Biochemist: A phenylalanine in a loop, right beside a tryptophan, stands out at this site on a Pantoea N-acetyltransferase. The binder is a nanobody, and numbering runs sequentially along each chain, with no antibody scheme.

The target is: MEIKIGHIEDRQTEEYIIQQLWQHNSRFADVNMKPLNVILYDDEQHIQGGLLAHTWFGTLDIHYLWIDEAHRKHGTGRELMQKAEEEARRRGCHMAVVDTLSFQARGFYEKLGYRVYGEQDGYAQRFARYYLAKRL

The starting binder is: EVQLVESGGRLVRTGGSLRLSCAASGSIPGILAMGWFRQAPGKEREVVALIMVPFGIPWHADFVKGRFTISRDNAKNTVYLQMNSLKPEDTAVYYCAAYSSPTGSLYWGQGTQVTVSS

Here is the predicted structure of the unmutated complex.
Amino acid sequence: MEIKIGHIEDRQTEEYIIQQLWQHNSRFADVNMKPLNVILYDDEQHIQGGLLAHTWFGTLDIHYLWIDEAHRKHGTGRELMQKAEEEARRRGCHMAVVDTLSFQARGFYEKLGYRVYGEQDGYAQRFARYYLAKRL
Amino acid sequence: EVQLVESGGRLVRTGGSLRLSCAASGSIPGILAMGWFRQAPGKEREVVALIMVPFGIPWHADFVKGRFTISRDNAKNTVYLQMNSLKPEDTAVYYCAAYSSPTGSLYWGQGTQVTVSS
Repeated sequence: MEIKIGHIEDRQTEEYIIQQLWQHNSRFADVNMKPLNVILYDDEQHIQGGLLAHTWFGTLDIHYLWIDEAHRKHGTGRELMQKAEEEARRRGCHMAVVDTLSFQARGFYEKLGYRVYGEQDGYAQRFARYYLAKRL
Repeated sequence: EVQLVESGGRLVRTGGSLRLSCAASGSIPGILAMGWFRQAPGKEREVVALIMVPFGIPWHADFVKGRFTISRDNAKNTVYLQMNSLKPEDTAVYYCAAYSSPTGSLYWGQGTQVTVSS
């Protein structure tokens, strides 16, 4: 058995590992792990923002939230989050989770009813990672 | 690094009770779920019970509902499985597990043997 350290993206290896995790998680509790994506389009069908997530174990697990700069500070992030939470509730989810390295993003989630349940200090000696959760 | 140490597995008679403990040590930020799996000889490992860490929400597999109860002591980072009305079919190695949502990583303990005699 050999351990190797990689410093270059290896998409084939990454996809294999992700696939093994997905198969494992699908057997974990007989719960379907399902993608949940909320995409904002303008009138010309150009993507202006998005939220990428999955649902599993009754949980909305949010991985990414991006909003084009032109739409920031107009409640767009709140709208994407609310749509994701609504769909997660329809699927039977009872909580949502997200993590961030950003102090500013922490405040955004807290205003939406998320609370910090975990924090890891020491990222680049200056940042903390915040893990937040909300009952749905 | 998360380390999980199980204890409490032993031989008990049918109808008996047993309490398993799992102590978690090391850094566990971002752990979304902790719980118990079991593996009988020649069978696949199966989930028994989970507790979702943020709000302590328990989940139990149908084959143990009413008999097993999972709980967590947040102050001690310890997860318990209270096992009542044990049956020979419950004989297995019981593994503590922890799941990290950001990475999709699953951490395992070494296992503790539970044997239920007729």

How do they meet?

Structural biologist: That phenylalanine is the target's Phe57, and binder Leu50 and Met52 in CDR2 lie against it. Binder Pro54 and Phe55 cover the strands around target Met95 and Ala133, while CDR1 and CDR3 both reach target Tyr131. All structures and binding effects here are computed, with no experimental test.

Biochemist: Does swapping in p.Pro29Arg and p.Trp59Ile help or hurt the binder?

Structural biologist: Neither, by prediction. In CDR1, Pro29 rests on target Glu119, Gln120 and Tyr131. Arginine keeps Gln120 and hydrogen-bonds to the Glu119 backbone, but leaves Tyr131. In CDR2, Ile59 reaches target Phe57 where tryptophan has no steady contact, and binder Tyr99 gains a hydrogen bond to target Asp61. Gains and losses may cancel, and the starting design stays.

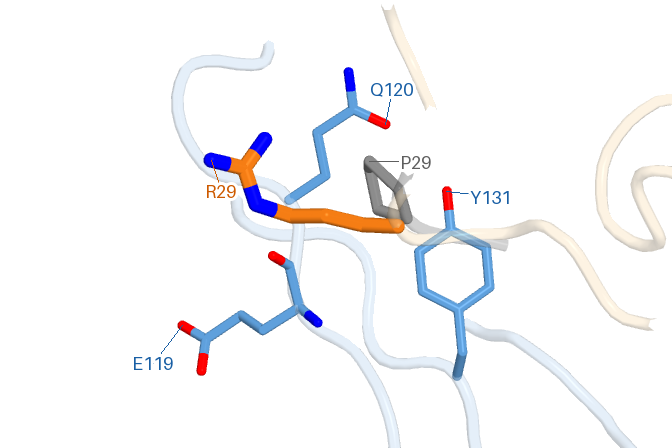
The p.Pro29Arg swap is shown with the old side chain gray, the new one orange, and target Glu119, Gln120 and Tyr131 blue. These views use one predicted model apiece and draw its polar contacts as dashes; a bond that most other predictions lack is treated as absent in the text.

Biochemist: Tell me if p.Pro54Tyr, p.Thr103Met and p.Leu106Gln together compromise binding.

Structural biologist: Yes, predicted binding is weaker. Binder Pro54 sits against target Met95, Tyr117 and Ala133, with its backbone hydrogen-bonded to Arg115. In CDR3, Thr103 grazes target Leu21 and Leu106 leans on target Phe28. The candidate has no reliable pose, so crowding by tyrosine or a poor polar match from glutamine is only a guess.

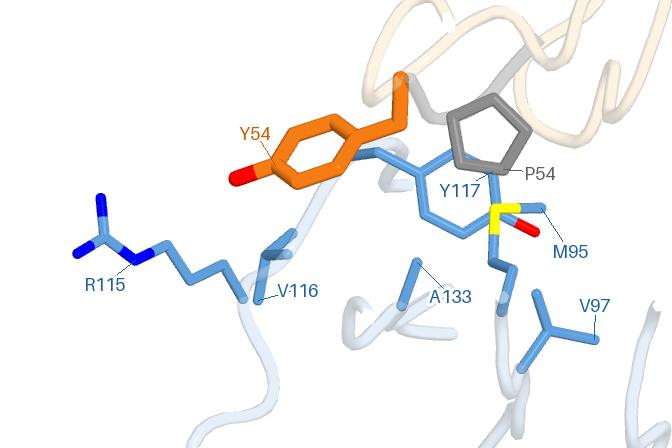
The p.Pro54Tyr swap appears among target Met95, Arg115, Tyr117 and Ala133.

Biochemist: What happens to binding with p.Leu50Asp, p.Pro54Gly and p.Leu106Lys?

Structural biologist: It is expected to fall sharply. The original residues make nonpolar contacts at target Phe57, the Met95 patch and Phe28, respectively. The new contacts are uncertain, but putting charges beside two aromatic rings while removing proline's rigidity could undermine all three areas.

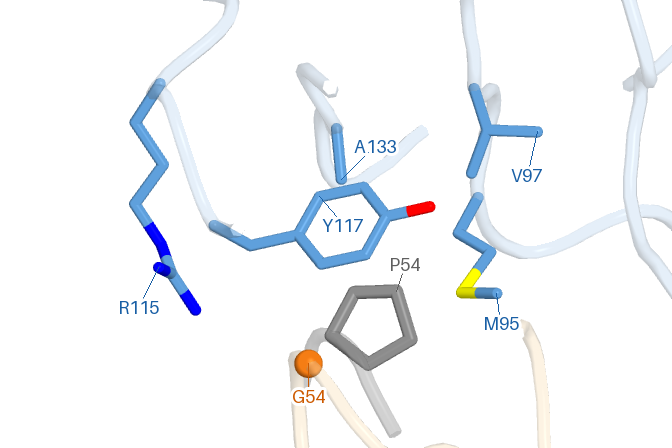
The p.Pro54Gly swap is overlaid on the earlier pose, near target Met95, Tyr117 and Ala133.

Biochemist: Does a candidate with p.Phe55Arg and p.Ile57Arg bind more tightly or more loosely than the best design so far?

Structural biologist: Far more loosely, in the prediction. Binder Phe55 lies across target Met95, Arg115, Ala133, Lys134 and Arg135, and binder Ile57 touches target His94. The candidate cannot be placed with confidence. I infer that two more positive charges are unwelcome on this already basic surface.

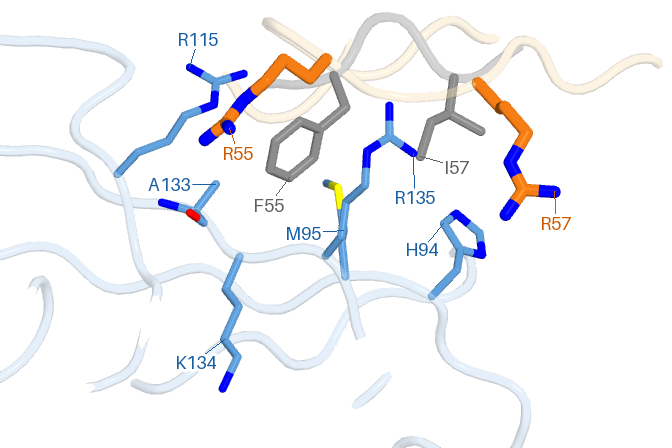
The p.Phe55Arg and p.Ile57Arg swaps are overlaid on the earlier pose, beside target His94, Met95, Arg115 and Arg135.

Biochemist: Does p.Gly30Trp help or hurt?

Structural biologist: Neither; modelled binding is about the same. Gly30 in CDR1 only brushes target Tyr117 and Tyr131. Tryptophan settles on target Gln120 and Tyr131, while binder Pro29 loses Gln120. The large ring may mostly trade one contact for another, and it isn't kept.

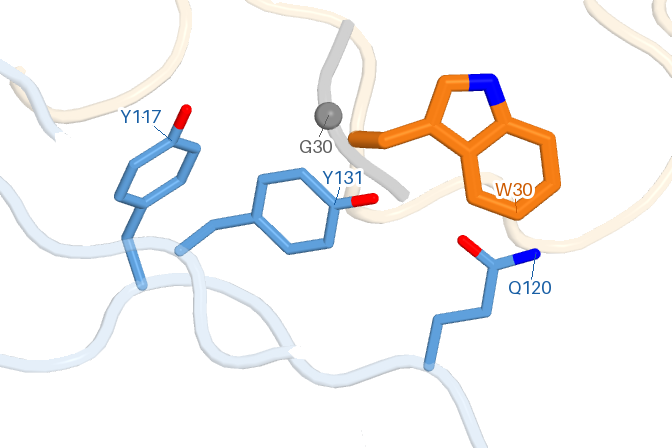
The p.Gly30Trp swap is drawn with target Tyr117, Gln120 and Tyr131.

Biochemist: Tell me if p.Pro29Ser, p.Met52Tyr and p.Ser101Gly compromise binding.

Structural biologist: Yes, severely, according to the prediction. Binder Met52 fits against target Phe57 and Met95, where a rigid ring may not substitute for a flexible chain. The swaps also remove binder Pro29's ring and the hydroxyl of Ser101, a CDR3 residue that hydrogen-bonds to target Asp61. With three changes and no dependable pose, I can't divide the blame.

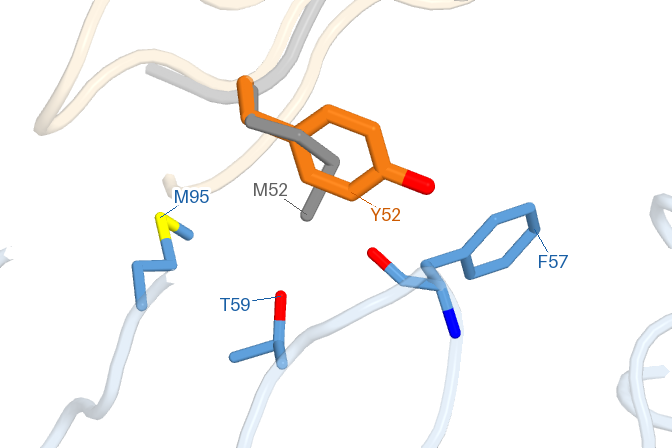
The p.Met52Tyr swap is overlaid on the earlier pose, with target Phe57, Thr59 and Met95.

Biochemist: What happens with p.Met52Val, p.Pro54Leu and p.Phe55Trp?

Structural biologist: Predicted binding drops steeply. All three original CDR2 residues touch target Met95, and where their replacements sit is unclear. Since these are hydrophobic too, the patch probably depends on shape as well as greasiness.

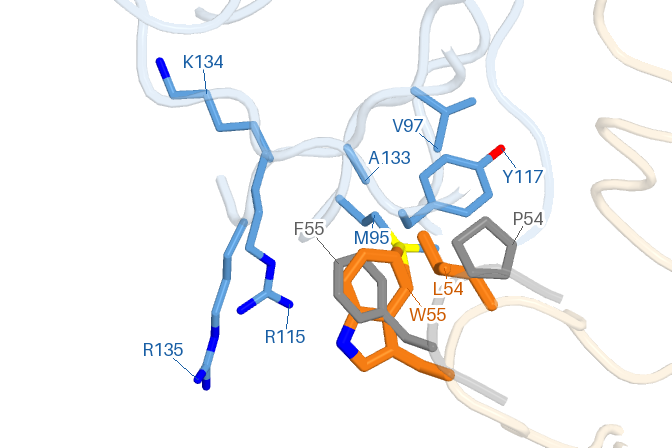
The p.Phe55Trp and p.Pro54Leu swaps appear with target Met95, Arg115, Tyr117 and Ala133.

Biochemist: Does the p.Gly30Ile candidate bind more tightly or more loosely?

Structural biologist: More tightly, as modelled, and it becomes the best design so far. Where glycine hardly reaches the target, isoleucine lies against Tyr117, Gly118 and Tyr131. Binder Met52 gains target Thr59 and binder Ile57 gains target Met95, although binder Pro29 leaves target Gln120 and Tyr131, and binder Leu32 leaves target Trp56. Isoleucine seems to fill a spot by target Tyr117 that tryptophan misses.

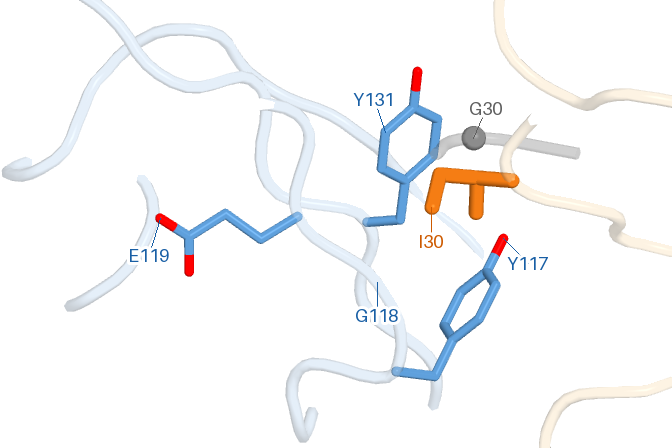
The p.Gly30Ile swap is shown beside target Tyr117, Gly118, Glu119 and Tyr131.

Biochemist: Does adding p.Ala33Val help or hurt?

Structural biologist: It is predicted to hurt, so alanine stays. Ala33 in CDR1 has no steady target contact, and the valine candidate has no trustworthy pose. The contacts don't explain this loss.

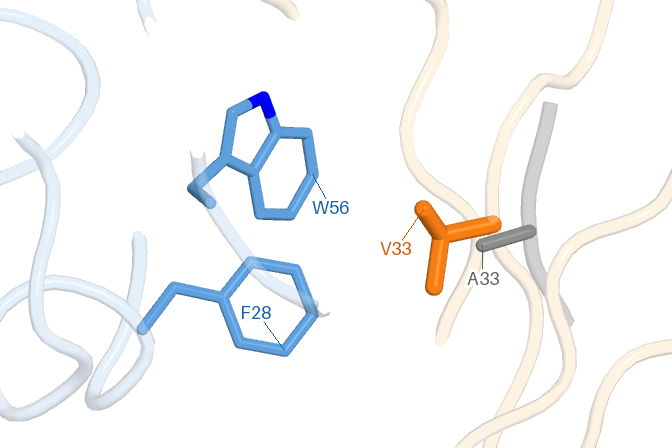
The p.Ala33Val swap is drawn with target Phe28 and Trp56.

Biochemist: Tell me if p.Pro102Ala with p.Leu106Val compromises binding.

Structural biologist: It doesn't; predicted binding is much stronger, and both swaps carry forward. Binder Pro102 rests on target Tyr131, whereas alanine only skims it and Gln120. Binder Leu106 by now just grazes target Asn25, but valine sits on the helix at target Phe28, as does binder Tyr99. Binder Ile30 also gains target Glu119, and binder Ser101 hydrogen-bonds to target Tyr117. CDR3 may seat better with these smaller residues, though neither swap can take the credit alone.

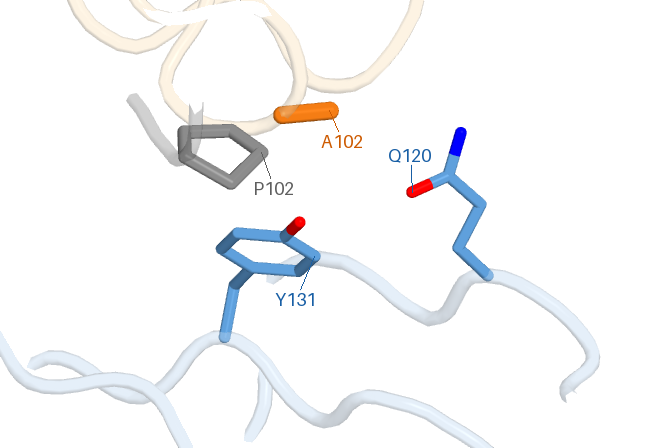
The p.Pro102Ala swap appears by target Gln120 and Tyr131, with the old binder overlaid on the new pose.

Biochemist: What happens to binding with p.Pro54Arg?

Structural biologist: It is computed to go far down, so proline stays. This isolates binder position 54, where a compact ring fits among target Met95, Tyr117 and Ala133. No convincing pose emerges, but a long cation beside target Arg115 plausibly suits neither the space nor the charge.

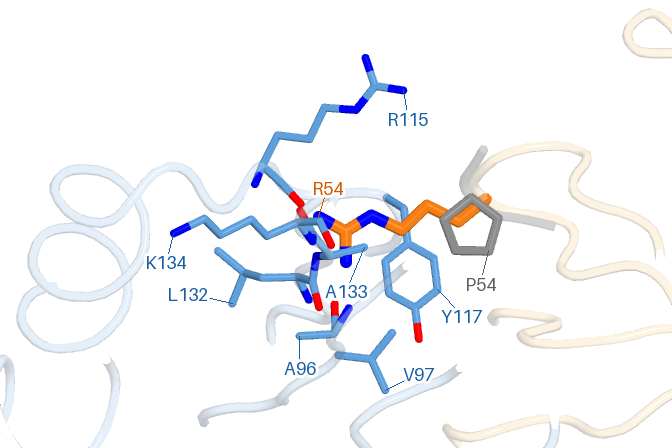
The p.Pro54Arg swap is overlaid on the earlier pose, among target Val97, Arg115, Tyr117 and Ala133.

Biochemist: With p.Ala33Phe, p.Ser101Ala and p.Gly104Arg, is binding tighter or looser?

Structural biologist: Tighter, by prediction, and all three join the best design so far. Binder Phe33 reaches target Trp56, Phe57 and Thr59, perhaps spanning a gap that alanine and valine cannot. In CDR3, Gly104 merely brushes target Asn25, while arginine hydrogen-bonds to target His63 and forms a salt bridge with Asp99. Binder Ala101 gives up serine's bond to target Tyr117 but keeps Tyr131. Binder Met52 trades target Thr59 for Gly58 and His94, binder Ile57 gains target Arg135, and binder Ile30 loses target Glu119. Aromatic packing and charge pairing could both contribute.

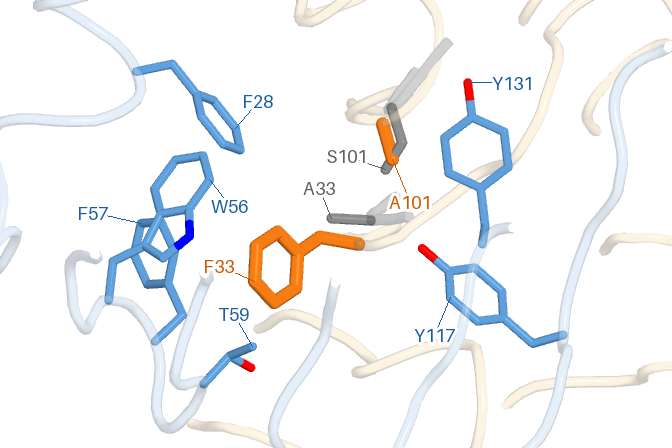
The p.Ala33Phe and p.Ser101Ala swaps are shown with target Trp56, Phe57, Thr59, Tyr117 and Tyr131.

Biochemist: Do p.Ile30Gly and p.Met52Tyr help or hurt?

Structural biologist: They hurt predicted binding greatly. Glycine removes the side chain covering target Tyr117, Gly118 and Tyr131, and tyrosine replaces the methionine against target Gly58, His94 and Met95. The new pose is unresolved, and either change might be responsible.

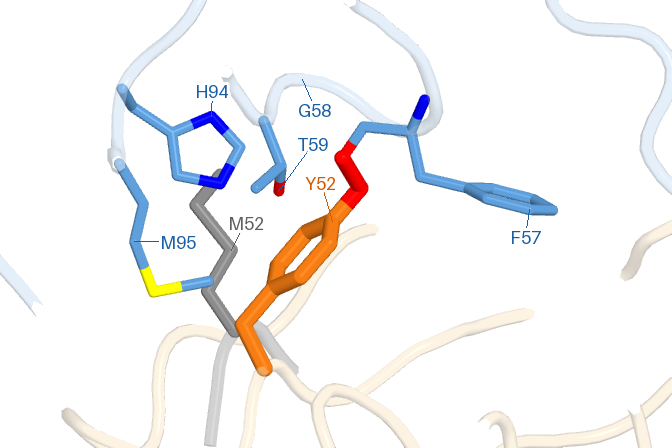
The p.Met52Tyr swap appears among target Phe57, Gly58, Thr59, His94 and Met95.

Biochemist: Tell me if p.Leu50Asn compromises binding.

Structural biologist: Yes, modelled binding weakens, and leucine stays. Both side chains touch target Phe57, and binder Leu32 even gains target Tyr117. Presumably the polar amide pays more to shed its water and gets little back from an aromatic ring, so a contact can survive yet be worth less.

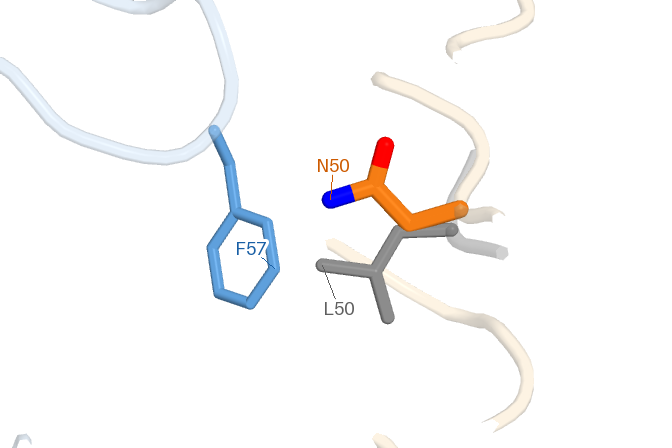
The p.Leu50Asn swap is shown beside target Phe57.

Biochemist: What happens with p.Ile30Ser, p.Met52Asn and p.Ala101Gly?

Structural biologist: Binding is expected to fall a long way. Of their former partners, binder Ser30 keeps only target Tyr131 and binder Asn52 only target Met95. Binder Gly101 scarcely reaches target Tyr131, where alanine rests. Binder Leu32 and Phe33 pick up target Met95, and Leu32 also reaches target Tyr117, but that apparently cannot replace the lost nonpolar packing.

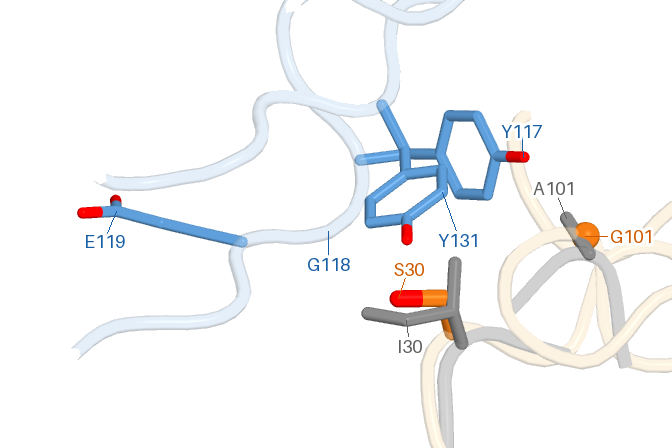
The p.Ile30Ser and p.Ala101Gly swaps are drawn with target Tyr117, Gly118, Glu119 and Tyr131.

Biochemist: Does p.Met52Tyr alone make binding tighter or looser than in the best design so far?

Structural biologist: Much looser, in the prediction. Tyrosine keeps target His94 and Met95, loses Gly58 and hydrogen-bonds to the Phe57 backbone. Meanwhile binder Val47 and Trp59 come off target Phe57, and binder Phe33 comes off target Thr59. The ring seems to disturb its neighbours' packing at a cost the hydrogen bond cannot repay, which may also bear on the earlier candidates containing it.

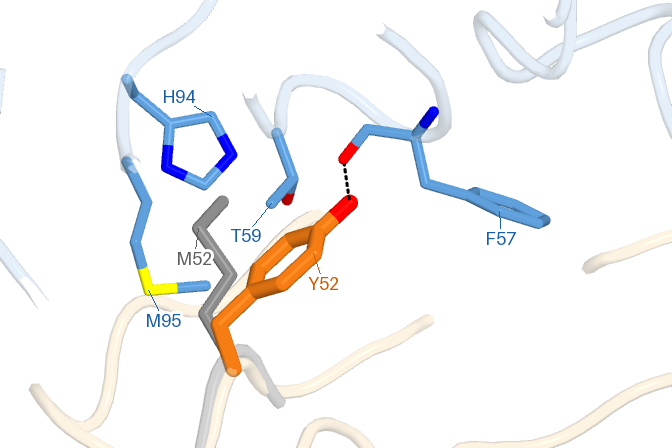
The p.Met52Tyr swap is shown with target Phe57, Thr59, His94 and Met95, with the old binder overlaid on the new pose.

Biochemist: Which design is best overall?

Structural biologist: The one carrying p.Gly30Ile, p.Ala33Phe, p.Ser101Ala, p.Pro102Ala, p.Gly104Arg and p.Leu106Val. It is predicted to bind far better than the start, with a confidently modelled interface.

Its sequence is: EVQLVESGGRLVRTGGSLRLSCAASGSIPIILFMGWFRQAPGKEREVVALIMVPFGIPWHADFVKGRFTISRDNAKNTVYLQMNSLKPEDTAVYYCAAYSAATRSVYWGQGTQVTVSS

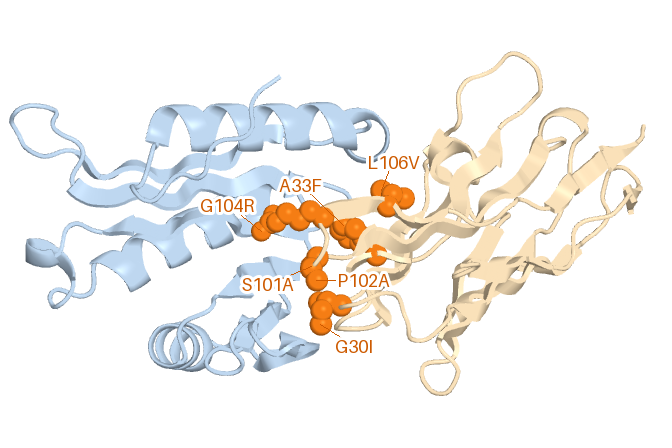
The whole final complex shows the target in pale blue, the binder in pale orange, and side chains that differ from the start as orange spheres.

Biochemist: So what does this target want from a binder?

Structural biologist: The predictions favor closely fitted nonpolar side chains. Target Phe57 is surrounded by binder Phe33, Val47, Leu50 and Trp59. The target's Met95 patch takes flexible Met52, compact Pro54 and aromatic Phe55 from CDR2. Target Tyr117 and Tyr131 suit the binder's branched Ile30, with small Ala101 nearby, and target Phe28 meets binder Phe37, Tyr99 and Val106. Charge appears welcome where it has a partner, as binder Arg104 has in target Asp99, although Phe33 and the CDR3 swaps are supported only in combination.

In the binder, the predictions argue against asparagine at 50, tyrosine at 52, arginine at 54, valine at 33 and paired arginines at 55 and 57. They favor preserving the CDR2 surface and improving the fit of CDR1 and CDR3 around it.